# Mutating a minibinder against a ParE-like toxin

The target was a bacterial ParE-like toxin domain-containing protein: MKHLTLPRFWQCYHQLPKEIQALADKNYELLKVDPYHPSLHFKKVGRRKQLQSVRVGDSYRALGVEKSEGIVWFWIGTHGDYDAILAQK

The starting design was a 94-residue minibinder: MVRLNYVVLVYDKDDDIPRLVFVTLIKDGDDIRFDVEVYKFEEERYIKPDASAVLDGNIVTITVYVEQYRVILVYTFDDDGNFLSVDIDIYDLN

Folding the sequences together gives this model.
């Protein structure tokens, strides 16, 4: 499974607190080698189930879109903003 | 100065993969600037959509057209210029 990132993902990433950036880096490496590690909560989300989600600490989440060969990560941010994105129609 | 970044997911009825609408609003008192880009996964590229922004009192409204869809973002600020909330609605114009 490939993991790719959009440039906009990194714009979101750089706005995070430094400790959350470090945790995101750790979780990204973990996602590559052990995607079902319980700390990741790697799962499908959203109504159409093409969105993928991972947890970054208690208060942060990342979102990606599943394509045929892998996942393109496009956003990372607070749990509150994550809920707002998923609540959109 | 407030800088707000949002992503809006716009699905076509025939497609399970959304278009990503990246919206940046920069507000400094009565001065607003905005940027909108749409990412299309199938084409693997960004496009600049037709978009506009209006400030009225403590409300900024950004309107974005993505194919047949109209995306409305309504940002609310308090009297001190602090961001309070954003409401996002997507309308199918067909």

The site centred on a hydrophobic patch of the target, including L51, V65, V72, F74, W75 and I85, bordered by charged R8, R48, K67 and D81. The binder covered it with strands and loops.

All structures and binding outcomes here were computed, not measured. Each design was made from the best one so far, the parent, and compared with it.

## V7I, D16E and N82D

Binder V7, on the first strand, rested against target F74, W75 and I85. In the binder's loops, D16 grazed target R48 and Q50, and N82 made no lasting contact. Together, the mutations yielded predicted binding equivalent to the parent's. Isoleucine kept F74 and W75, suggesting that this similar side chain fitted adequately.

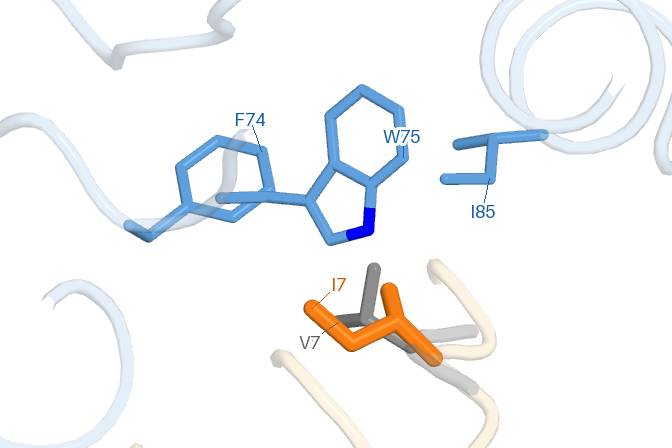
V7I beside target F74, W75 and I85, with the old side chain gray, the new one orange and target residues blue. Only one of the repeated predictions is pictured each time, with dashes for its possible hydrogen bonds; only those that persist from model to model count as bonds in the text.

## L20K and F41G

Binder L20, on the second strand, touched target F74, while loop residue F41 lay across target V65, K67 and V72. Put simply, the modelled binder stuck far less tightly. Lysine still reached F74, but glycine kept only a backbone hydrogen bond to K67. Both the missing ring and a charge in the hydrophobic patch could have hurt.

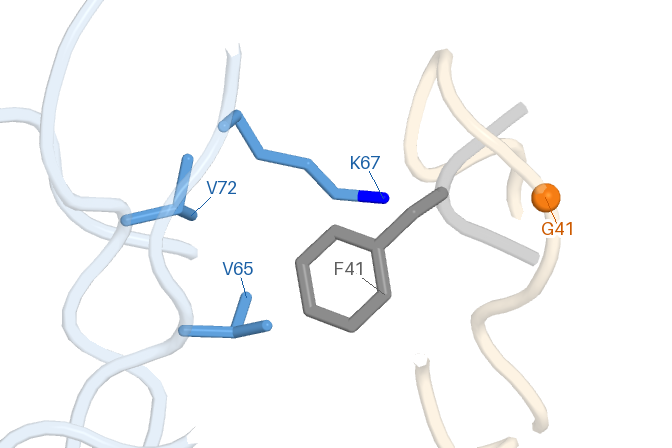
F41G beside target V65, K67 and V72.

## V7N, Y11Q and D16L

Binder V7 sat on the hydrophobic patch, Y11 leaned on target R48, and D16 brushed that arginine. This variant was predicted to bind far less strongly. No reliable pose emerged, so blaming the polar asparagine would be only a guess.

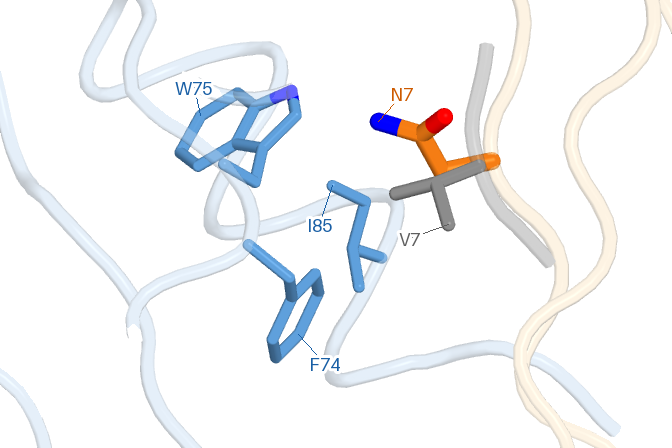
V7N beside target F74, W75 and I85.

## P18S

Binder P18, on the second strand, only grazed target V65. With serine there, the predicted result was improved binding, and this design became the parent. Serine made no lasting contact, but binder D15 gained packing against target R48 and a backbone hydrogen bond to target Q50, while some other contacts disappeared. Removing the rigid proline may have let the preceding loop resettle.

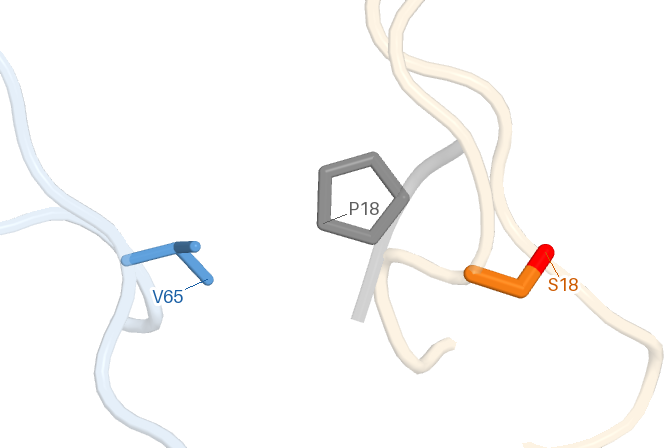
P18S beside target V65.

## Y11G and F41I

Binder Y11 now touched target R47, and F41 still covered target V65, K67 and V72. The pair yielded a binder computed to match the parent. Glycine lost its contact, while isoleucine held V65 and K67. New backbone hydrogen bonds to target R48 and K49 may have offset the losses.

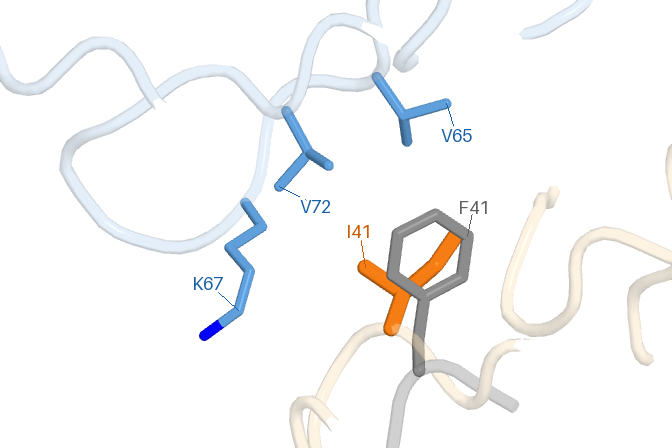
F41I beside target V65, K67 and V72.

## L20Y

Binder L20 lay against target F74. With tyrosine, the modelled binder stuck about as before. The ring kept that contact, suggesting room for a larger side chain, although binder I17 lost its hold on target V65 and K67.

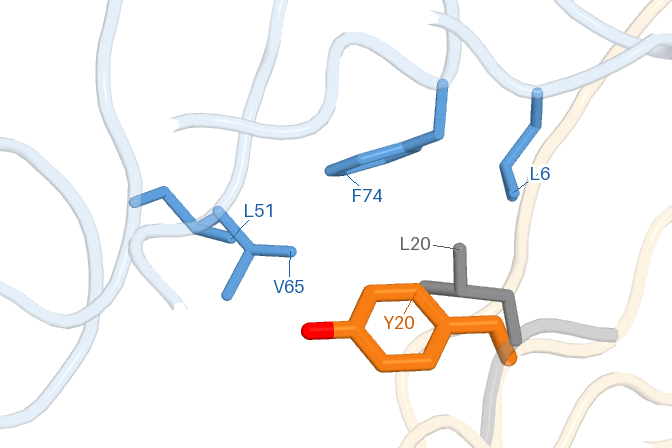
L20Y among target L6, L51, V65 and F74.

## V7L and F22W

Binder V7 met target F74, W75 and I85, and second-strand F22 met target R8 and F74. The variant was expected to bind less strongly. Leucine kept valine's partners and tryptophan added target C12 and W75, but hydrogen bonds to target Q15 and D81 vanished. The extra bulk may have displaced the first strand.

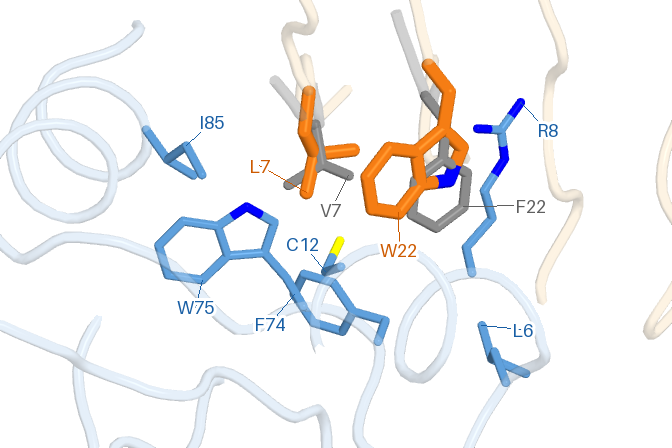
V7L and F22W among target L6, R8, C12, F74, W75 and I85.

## V7Y

Here binder V7, on the hydrophobic patch, changed alone. The computed result was weaker binding. Tyrosine kept target F74 and W75 and gained a backbone hydrogen bond to target Q88, but lost I85. Hydrogen bonds to target Q15 and D81 again disappeared, suggesting that the ring was too large.

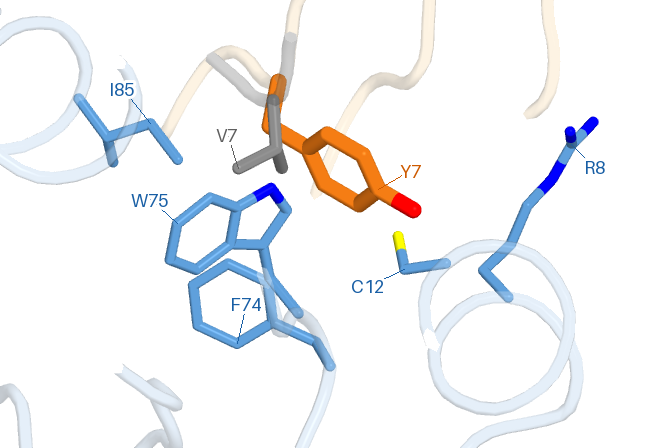
V7Y among target R8, C12, F74, W75 and I85.

## L20P and E37K

Binder L20 touched target F74, and third-strand E37 formed a salt bridge with target R8. These mutations yielded a far looser predicted binder, with no dependable pose. Proline could have disrupted the strand, and lysine could have repelled R8.

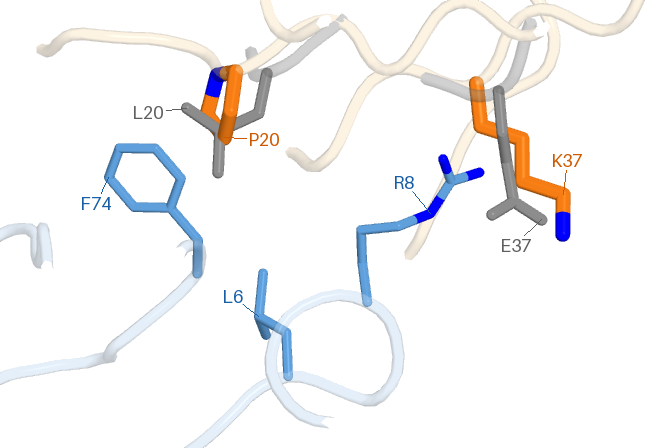
L20P and E37K beside target L6, R8 and F74.

## E37Q and F41Q

Binder E37 paired with target R8, while F41 covered target V65, K67 and V72. In short, the modelled binder stuck less tightly. Binder Q37 only brushed R8, and Q41 kept just the V65 packing, adding a backbone hydrogen bond to K67. Either the reduced hydrophobic cover or the weaker R8 contact could have been responsible.

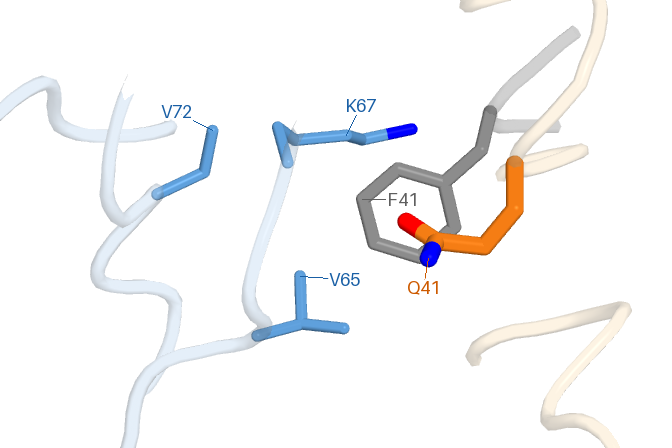
F41Q beside target V65, K67 and V72.

## I88V

Binder I88, on the eighth strand, touched target Q88 and paired backbones with target K89. The variant was predicted to bind about as strongly. Valine kept the packing without that hydrogen bond, and binder Y6 shifted from target D81 to A84 and Q88, perhaps compensating.

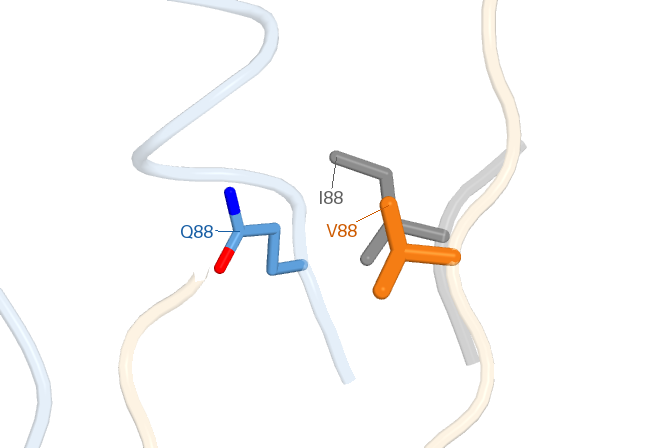
I88V beside target Q88.

## M1Q and R33S

Binder M1 and R33, on the first and third strands, had no consistent target contact. Replacing both improved predicted binding, making this the new parent. Neither replacement engaged the target. Binder I90 gained a backbone hydrogen bond with target K89, but the contacts did not explain how the mutations helped.

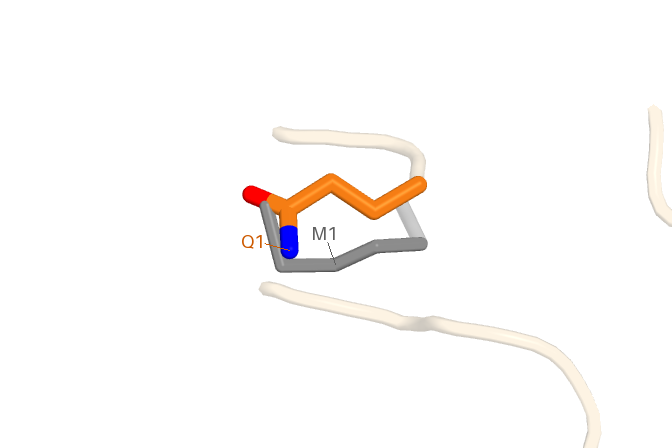
M1Q, with no target residue near enough to draw.

## D14N

Binder loop residue D14 made a backbone hydrogen bond with target R48. Asparagine yielded a predicted equal of the parent. The bond survived, so it apparently did not need the negative charge.

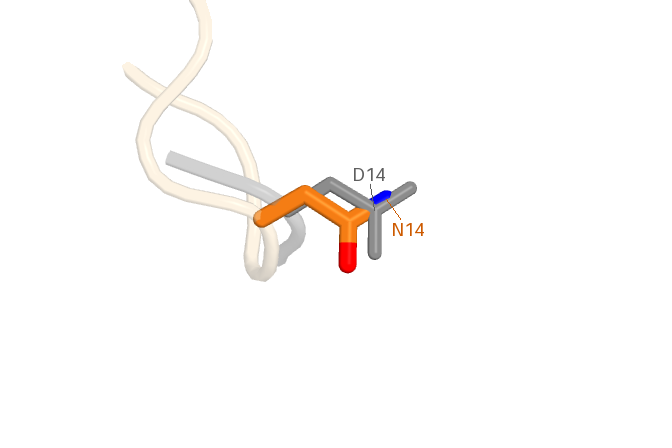
D14N, with no target residue near enough to draw.

## R3Y, E37V and E44K

First-strand binder R3 grazed target Q15, E37 paired with target R8, and fourth-strand E44 sat near the similarly charged target E69. Put simply, the modelled binder stuck more tightly, and it became the parent. Tyrosine settled against Q15, valine packed against R8, and lysine lightly touched E69. Better packing and relief of repulsion were both plausible causes, but no mutation was tested alone.

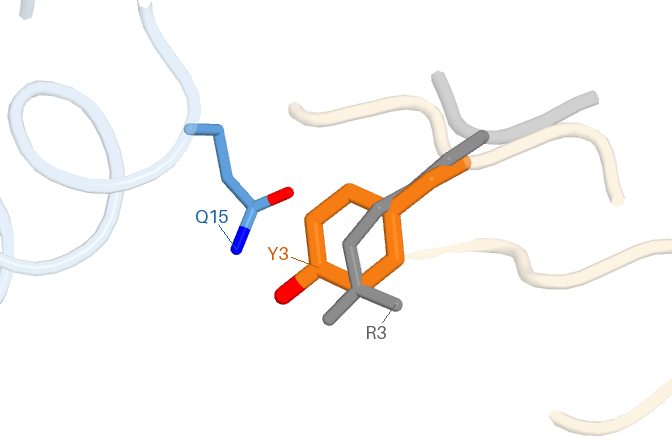
R3Y beside target Q15.

## F41V

Binder F41 still spanned target V65, K67 and V72. The valine variant was expected to bind less strongly. It reached only K67, suggesting that a hydrophobic side chain also needed enough length here.

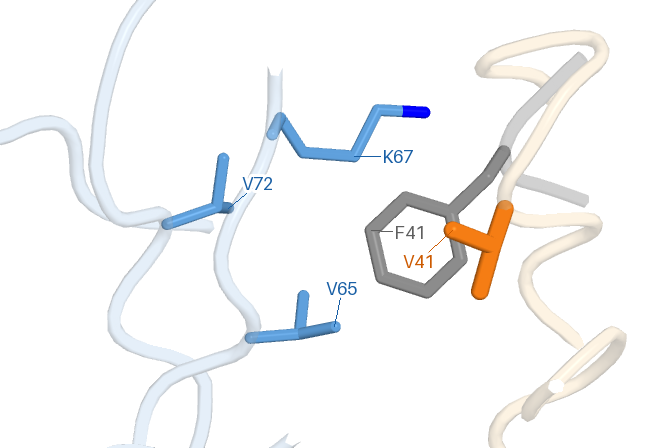
F41V beside target V65, K67 and V72.

## Y3R and Y6N

On the binder's first strand, Y3 touched target Q15, while Y6 hydrogen-bonded to target D81 and packed against it and I85. The computed result was essentially unchanged binding. Arginine only grazed Q15 and asparagine made no lasting contact. Neither tyrosine seemed essential, though new contacts from binder V7 and L9 may have compensated.

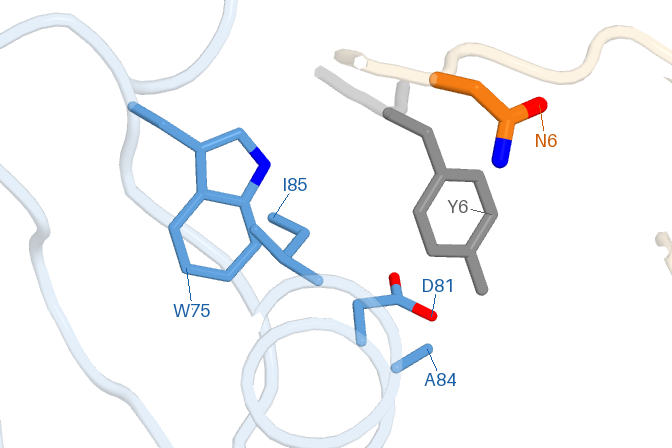
Y6N among target W75, D81, A84 and I85.

## F22Y, Y39Q and I88Y

Binder F22 touched target L6, R8 and F74, third-strand Y39 touched target L6, and binder I88 met target Q88 and K89. The combination yielded a far looser predicted binder. Binder Y22 lost L6 but hydrogen-bonded to the F74 backbone, while the other replacements kept their partners. Burying a hydroxyl may have been costly, but the effects could not be separated.

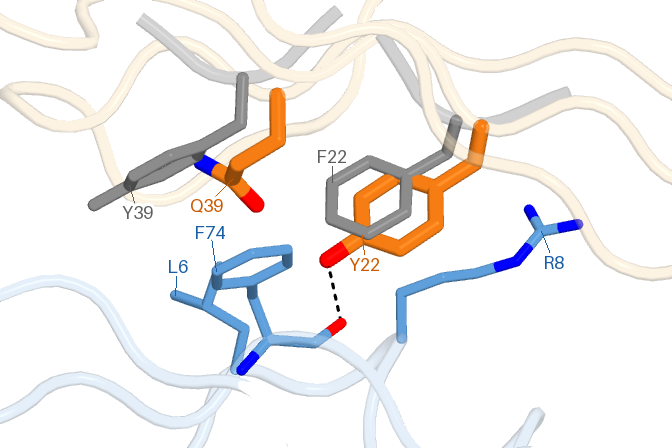
F22Y and Y39Q beside target L6, R8 and F74.

## F22A, F83W and V86L

Binder F22 bridged target L6, R8 and F74, whereas loop residue F83 and eighth-strand V86 skimmed target D81 and A84, respectively. The modelled binder stuck less tightly. Alanine retained only R8, tryptophan still skimmed D81, and leucine had no lasting contact. Losing the ring at position 22 was the likeliest cause, though unproven.

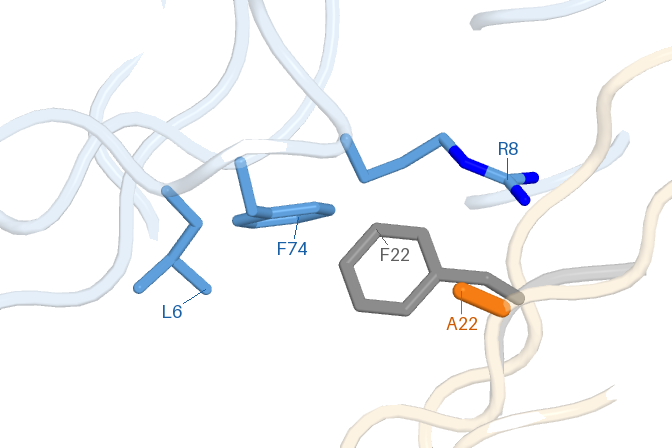
F22A beside target L6, R8 and F74.

## V8N and D16T

First-strand binder V8 brushed target Q88, and D16 by now formed a salt bridge with target R48. This variant was predicted to bind far less strongly. Asparagine still brushed Q88, while threonine only grazed target Q50 and K67, and binder D15 lost its backbone hydrogen bond to R48. The loop may have lost an anchor, or asparagine may have unsettled the strand.

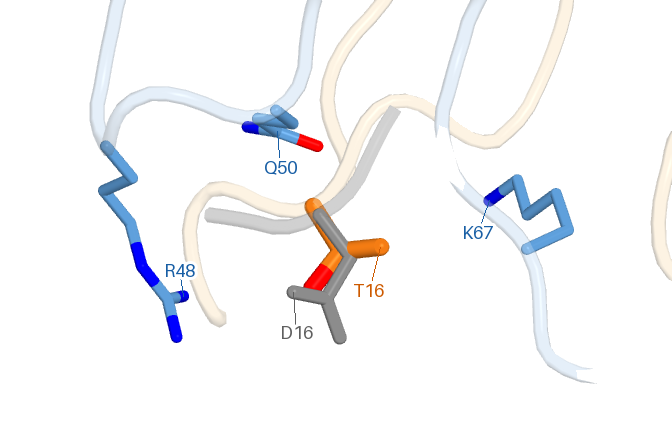
D16T beside target R48, Q50 and K67.

## The final design

The best design carried M1Q, R3Y, P18S, R33S, E37V and E44K: QVYLNYVVLVYDKDDDISRLVFVTLIKDGDDISFDVVVYKFEEKRYIKPDASAVLDGNIVTITVYVEQYRVILVYTFDDDGNFLSVDIDIYDLN

It was predicted to bind far better than the start, with a confidently modelled interface.

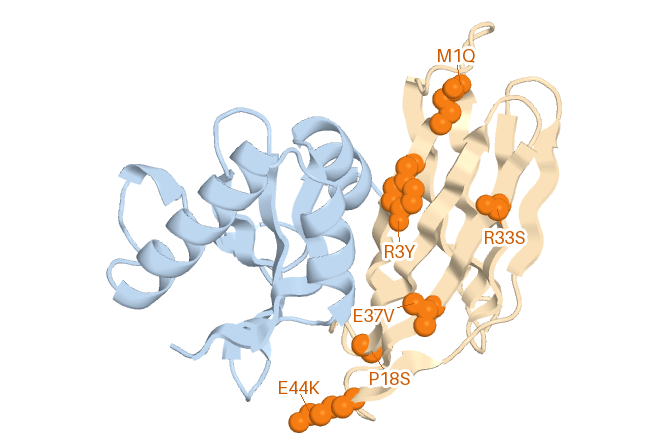
The final complex, with the target pale blue, the binder pale orange and the changed side chains as orange spheres.

## What this target wants

The predictions favored hydrophobic cover of target F74 and its neighbors by binder positions 7, 9, 20 and 22. Position 7 suited compact valine or isoleucine, and position 20 accepted leucine or tyrosine. Leucine at 9 was never varied. Every design replacing F22 fared worse, although each carried other mutations. Position 41 favored enough hydrophobic reach to cover target V65 and K67, supplied by phenylalanine or, in one paired change, isoleucine.

At the rim, the predictions favored an acidic binder loop, with D15 and D16 facing target R47 and R48. With binder D35 paired to target R8, position 37 could trade its salt bridge for packing. Improvements came from outside the hydrophobic centre, and only serine at 18 earned individual credit.

The predictions argued against tyrosine at 7 and valine at 41. Combined mutations also cautioned against asparagine at 7, lysine or proline at 20, glycine or glutamine at 41, and removing the acid at 16.